Interviewer: The target is a glutathione transferase from Branchiostoma.

Target sequence: MPSIKYTYFDGRGLGEVNRVMLAAGGMKYEDVRLHESKWAGMKSATPMGELPLLEVDGTTICQSNSIARYIAREAGLAGKTSIDQAKVDMIMEGARSLFDKAAQIFILPEAEKAVRKKKLEEKEAPELLEYLNKLASGKGYFVGDQLTAADVALYVNYESVGSLTIALPSLDKYPNLKKVAENVKANPGIAKWLKERPVTTY

Starting minibinder: MLTEEEKRRAFEEFYRYQLAFNRRLDELERELEKAKSKEEKERVEKKMERLFDRFKERAKRYAEKMGGNEKLLRFIFFSFLLRLR

Predicted starting complex, target first:
Amino acid sequence: MPSIKYTYFDGRGLGEVNRVMLAAGGMKYEDVRLHESKWAGMKSATPMGELPLLEVDGTTICQSNSIARYIAREAGLAGKTSIDQAKVDMIMEGARSLFDKAAQIFILPEAEKAVRKKKLEEKEAPELLEYLNKLASGKGYFVGDQLTAADVALYVNYESVGSLTIALPSLDKYPNLKKVAENVKANPGIAKWLKERPVTTY
Amino acid sequence: MLTEEEKRRAFEEFYRYQLAFNRRLDELERELEKAKSKEEKERVEKKMERLFDRFKERAKRYAEKMGGNEKLLRFIFFSFLLRLR
């Protein structure tokens, strides 16, 4: 069993998708939750000056989606064939774009936030969710007939954005995505993590 | 319930506080870069710890004034974390 250490801030943010992925795979790891005051002193020693980090037997990987892909491969959640793996990657990138659009709003000048928030809520998110709904099956999987990292990424990114002040459309409007979210939450490792994870401000 | 004027004043007060917080954080980051010993770095990091903890407490009070909205608090912290990245 490899030694696995995952490092992020004491919050969900960009870091939570990987914790959920680790849980889906039943993978043991050290969950390191860094106090924000320690980051400035640590940053230059990291591969790209960013969190999260995954350390596997002394090898450090950064970039949250790259970490998620590694975990997905180890957990059997990455897709079976080369083309299935490309489809998983496609959905992971699409789901992440929802989070990225939400994140961009936070760094805008105050005068611009309301307009861009409205555009995300009323146009960009509904449009993306409609496309993603068509890509998911009626059984609630993006790829094949079992859970993959694509499904996990949809659920976690949707939940992360919805936990902010952004009013996303309800998944009731997207039957296939609703089923995806249900399948993700029904995974035993994920269900246990969602019940037992630390309560955090973010 | 706060009036619209009271909400606007609370927002403006918290915004000015965020600007002061950002200036102080920049100062401490520069001090950390100049620190030559482990002891000096630890002293600066302790100052940073207090600064971040005060920011979290001030953001919590602001969110409480605005109706105790957990989503607003998460929004404030998420915006803050994007700065750290």

All structures and binding effects discussed here are computed predictions, not laboratory measurements.

Does the binder's Leu81His variant hold on to the target more tightly?

Designer: Seemingly yes, by a large margin. Leu81, in the third helix, rests against the target's Phe9 and Tyr202. Histidine keeps both contacts and adds hydrogen bonds to target Glu36 and Tyr202, so a ring with polar atoms appears to suit this partly aromatic, partly acidic spot. This candidate becomes the running best.

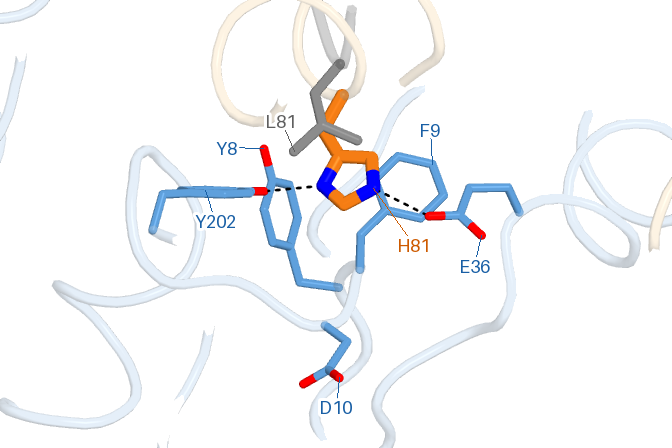
Leu81His, with the old side chain gray, the new one orange, and target residues including Phe9, Glu36 and Tyr202 blue. Each close-up shows one of several predicted models, with close polar atoms joined by dashes; the description keeps to bonds found in a majority of the models.

Interviewer: Assume Tyr15Lys, Phe75Ala and Phe78Leu are introduced. Is binding predicted to drop?

Designer: No, it's predicted to rise, and all three carry forward. In the third helix, Ala75 keeps target Phe106 but loses Thr165, while Leu78 keeps target Phe99, Leu164 and Tyr202 but loses Gly13 and Phe106. Position 15, in the first helix, has no stable contact either way. Less bulk may help the binder settle, though no swap is isolated.

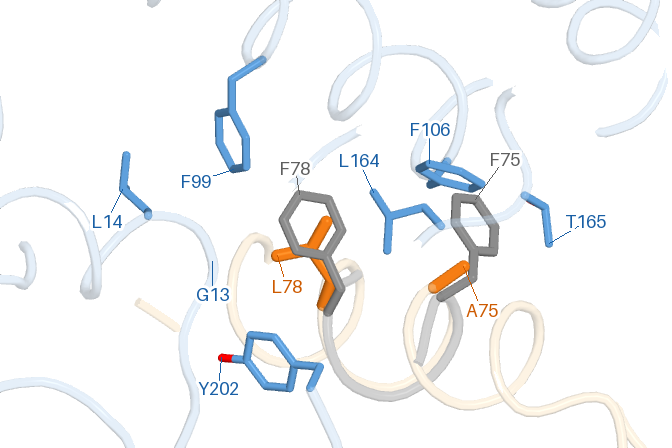
Phe78Leu and Phe75Ala beside target Phe99, Phe106, Leu164 and Thr165.

Interviewer: What happens when the binder carries Met48Ser?

Designer: Binding probably stays level, so the running best stands. This second-helix methionine touches target Ser37 and Ala40. The shorter serine reaches only Ser37, suggesting the other contact is dispensable.

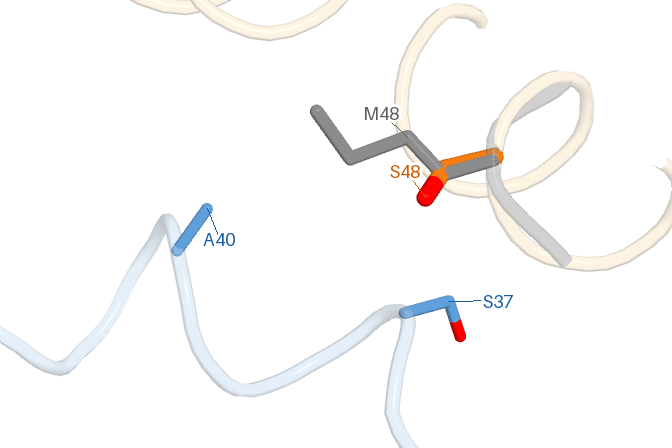
Met48Ser beside target Ser37 and Ala40.

Interviewer: Can Leu32Phe with Arg74Asn be regarded as beneficial?

Designer: No, the pair is predicted to be inconsequential and isn't kept. Phe32, in the first helix, adds target Gly41 to the existing Ala40 contact. Asn74, in the third, removes a positive charge near target Arg12 and retains a hydrogen bond to Ser163's backbone, but loses packing there.

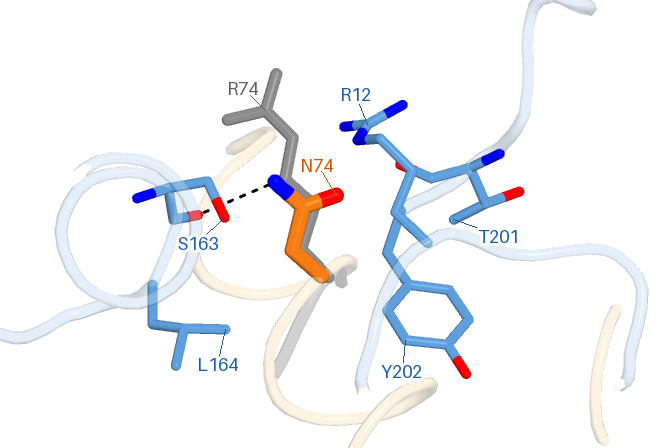
Arg74Asn beside target Arg12, Ser163 and Tyr202.

Interviewer: Does a candidate with Phe11Glu, Leu78Phe and His81Val hold on more tightly?

Designer: Seemingly not; its grip loosens, and it is dropped. Valine cannot make histidine's hydrogen bonds to target Glu36 and Tyr202. Position 11, in the first helix, loses target Glu110, perhaps through charge repulsion. These losses may outweigh Phe78's new contacts with target Ala103 and Phe106.

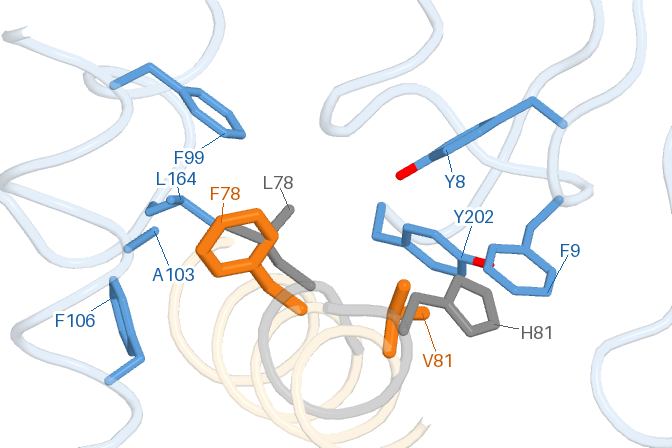
Leu78Phe and His81Val beside target Phe9, Phe99, Phe106 and Tyr202.

Interviewer: Suppose Phe77Ile and Phe80Met go in. Is binding expected to fall?

Designer: No, it's expected to rise, making this the running best. Both sit in the third helix. Ile77 keeps target Tyr202 but leaves Thr201, and Met80 lies against target Glu36 as phenylalanine does. Elsewhere, binder Lys15 gains a salt bridge to target Glu110 and binder Ser79 bonds to target Phe106's backbone, although binder Arg74 and His81 each lose a hydrogen bond. Slimmer side chains may permit a better fit.

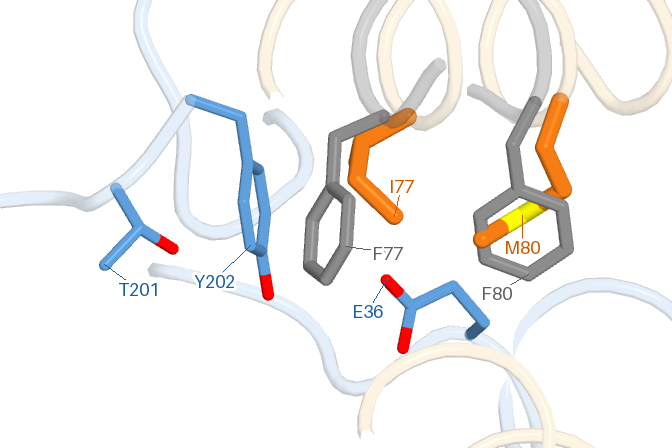
Phe77Ile and Phe80Met beside target Glu36, Thr201 and Tyr202.

Interviewer: What happens with Ile77Phe, Met80Lys and Leu84Val?

Designer: Binding probably deteriorates sharply, so none is kept. The binder shifts, and positions 77 and 80 lose their hold. Leu84, ending the third helix, touches target Phe9 and Glu36 and bonds through its backbone to Trp39; valine instead meets target Tyr8, Phe9 and Leu14. Binder His81 also loses its bond to target Glu36. No single swap can be blamed.

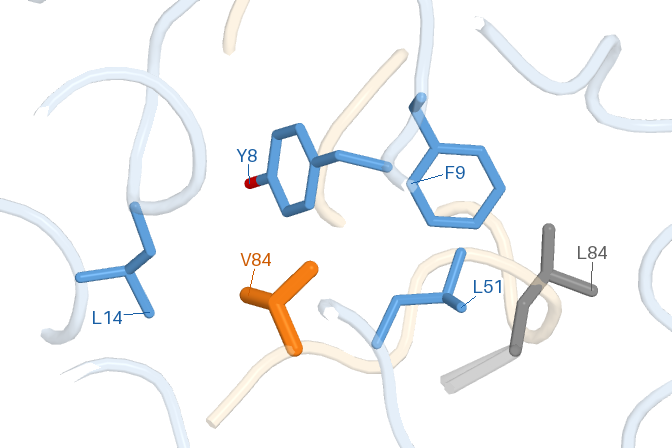
Leu84Val beside target Tyr8, Phe9 and Leu14, with the old binder overlaid on the new pose.

Interviewer: Can Ile77Met with Met80Gly be considered helpful?

Designer: No, the pair is modelled as detrimental and is discarded. Met77 keeps target Tyr202 and adds Thr201, but Gly80 has no side chain to meet target Glu36, and binder Lys56 loses its salt bridge there. Glycine may also weaken the helix.

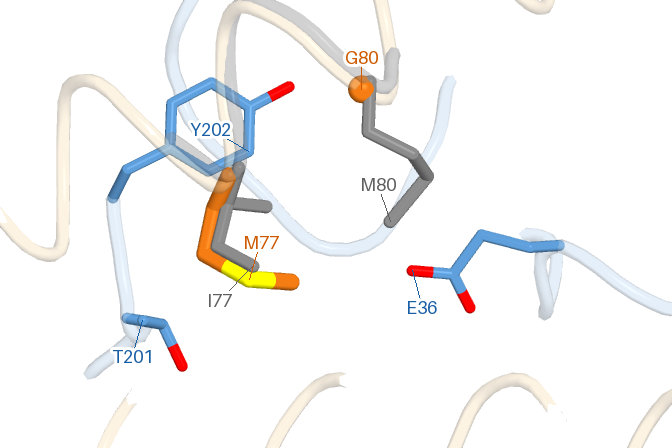
Ile77Met and Met80Gly beside target Glu36, Thr201 and Tyr202.

Interviewer: Do Leu32Ser and His81Trp tighten the hold?

Designer: Seemingly not; the grip stays similar, and the running best remains. Tryptophan preserves the hydrogen bond to target Glu36 and additionally reaches Tyr8, Asp10 and Gly11, while Ser32 only grazes target Ala40. The swaps could each be neutral or could cancel out.

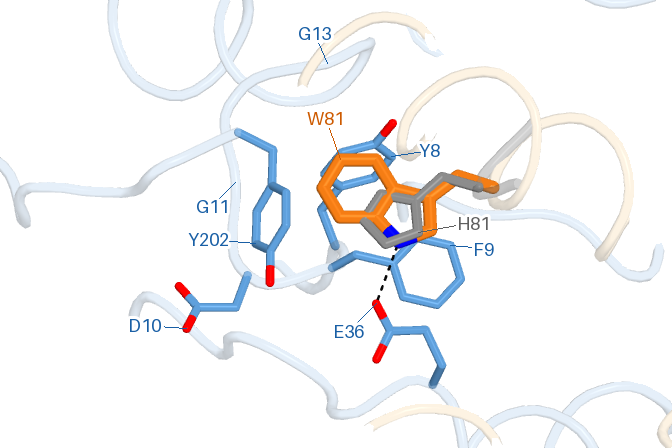
His81Trp beside target Tyr8, Phe9, Glu36 and Tyr202.

Interviewer: Assume Phe11Arg and Met80Phe are introduced. Is binding predicted to drop?

Designer: Yes, it is, so neither stays. Despite its opposite charge, Arg11 hardly reaches target Glu110, which phenylalanine rests against, and binder Lys15 loses its salt bridge there. Phe80 still touches target Glu36. The loss around Glu110 is one plausible cause, the bulkier ring at 80 another.

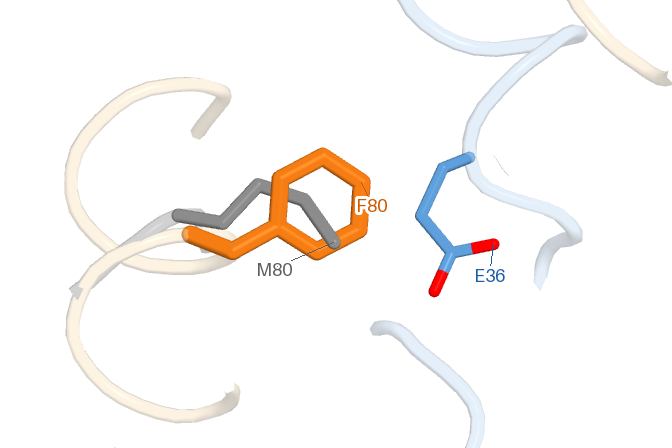
Met80Phe beside target Glu36.

Interviewer: What happens when the binder carries Ala75Tyr, Ile77Phe and Leu78Phe?

Designer: Binding probably stays level, and the smaller residues remain. Tyr75 adds a hydrogen bond to target Lys113, Phe77 adds target Thr201, and Phe78 adds target Ala103, Phe106 and Tyr202. However, binder Lys71 loses its contacts with target Gly162 through Leu164, possibly offsetting those gains.

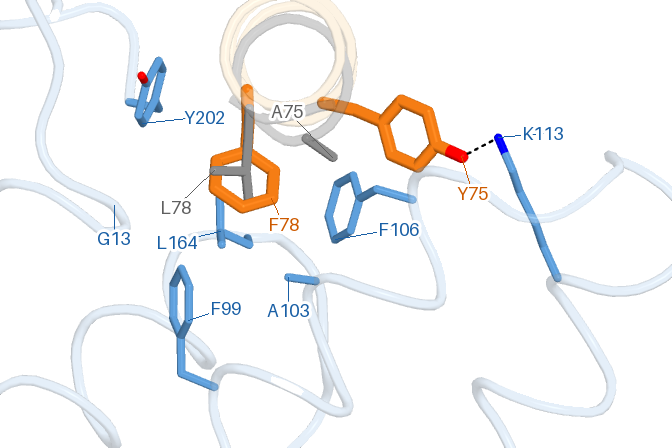
Leu78Phe and Ala75Tyr beside target Phe99, Phe106 and Lys113.

Interviewer: Can Phe11Leu alone be regarded as beneficial?

Designer: No, it is predicted to be inconsequential and isn't adopted. Leucine lies against target Glu110 just as phenylalanine does, suggesting this contact needs no aromatic ring.

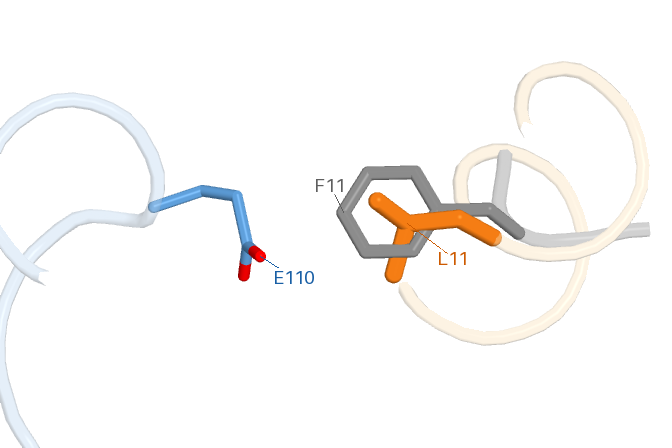
Phe11Leu beside target Glu110.

Interviewer: Does a candidate with Glu13Asp and Leu32Phe hold on more tightly?

Designer: Seemingly not; its grip resembles that of the running best, which stands. Neither acid at first-helix position 13 makes lasting contact. Phe32 again extends from target Ala40 to Gly41 without evident benefit.

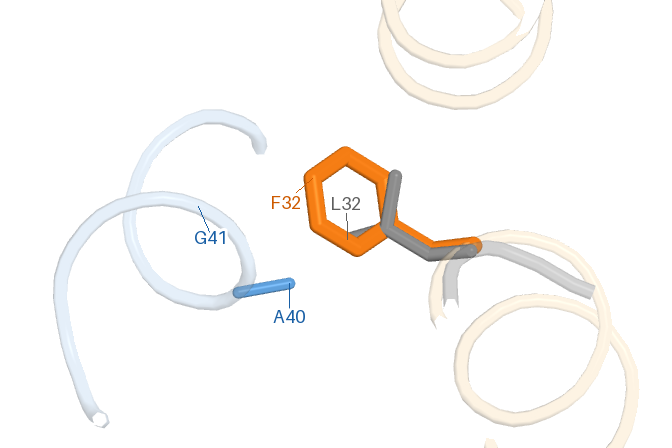
Leu32Phe beside target Ala40 and Gly41.

Interviewer: Suppose Phe52Trp, Arg74Asn and Arg85Val go in. Is binding expected to fall?

Designer: No, it's expected to stay level, and none carries forward. Trp52, in the second helix, keeps target Glu36 but loses Ser37. Asn74 bonds to the target backbone at Ser163 and Thr201. At the binder's tail, valine trades arginine's salt bridge to target Glu50 and backbone bond to Leu51 for nonpolar contact with Phe9, Trp39 and Leu51. Removing positive charges near target Arg12 and Arg96 may help balance the losses.

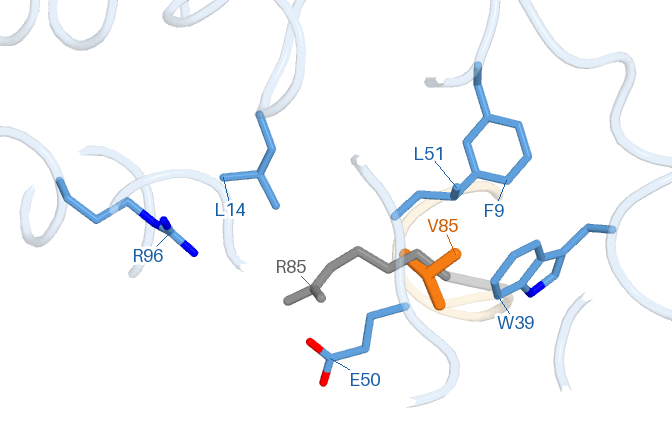
Arg85Val beside target Trp39, Glu50, Leu51 and Arg96.

Interviewer: What happens with Leu32Met and Lys71Asn?

Designer: Binding probably stays level, so neither is kept. Met32 reaches target Gly41 as well as Ala40. In the third helix, Asn71 retains lysine's contacts with target Ser163 through Thr165, while its hydrogen bond moves from Gly162's backbone to Leu164's, apparently an even exchange.

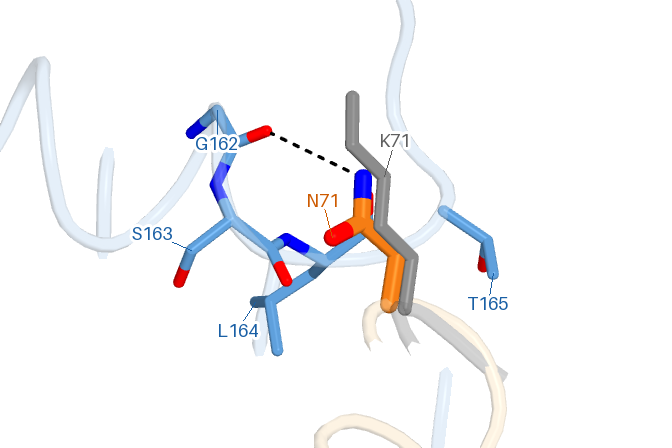
Lys71Asn beside target Gly162, Ser163, Leu164 and Thr165.

Interviewer: Which design comes out best overall?

Designer: The one carrying Tyr15Lys, Phe75Ala, Phe77Ile, Phe78Leu, Phe80Met and Leu81His. It is predicted to bind far better than the start, with a confidently modelled interface.

Its sequence: MLTEEEKRRAFEEFKRYQLAFNRRLDELERELEKAKSKEEKERVEKKMERLFDRFKERAKRYAEKMGGNEKLLRAIILSMHLRLR

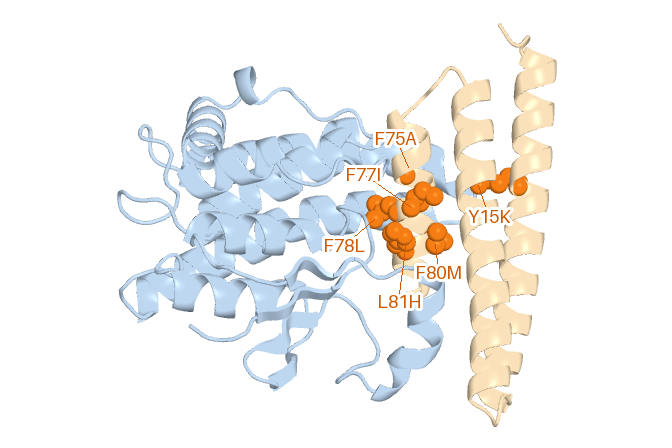
The final complex, with the target pale blue, the binder pale orange and changed side chains as orange spheres.

Interviewer: What does this target want from a binder?

Designer: The predictions favor an interface carried by the third helix, supported by second-helix contacts with target His35 through Lys38. The clearest preference is at binder position 81, for a ring that lies against target Phe9 and Tyr202 while donating a hydrogen bond to Glu36. Histidine does this, and tryptophan appears tolerated.

From grouped swaps, the predictions also favor modest nonpolar side chains: Ala75 against target Phe106, Ile77 against Tyr202, Leu78 against Phe99 and Leu164, and Met80 alongside Glu36. Extra aromatic bulk there brings no net gain. Binder positions 32, 48, 71 and 74 look permissive.

They argue against valine at 81 or 84, a charge in place of the nonpolar residue at 11, and lysine, glycine or phenylalanine at 80, although each of those warnings comes from swaps made together.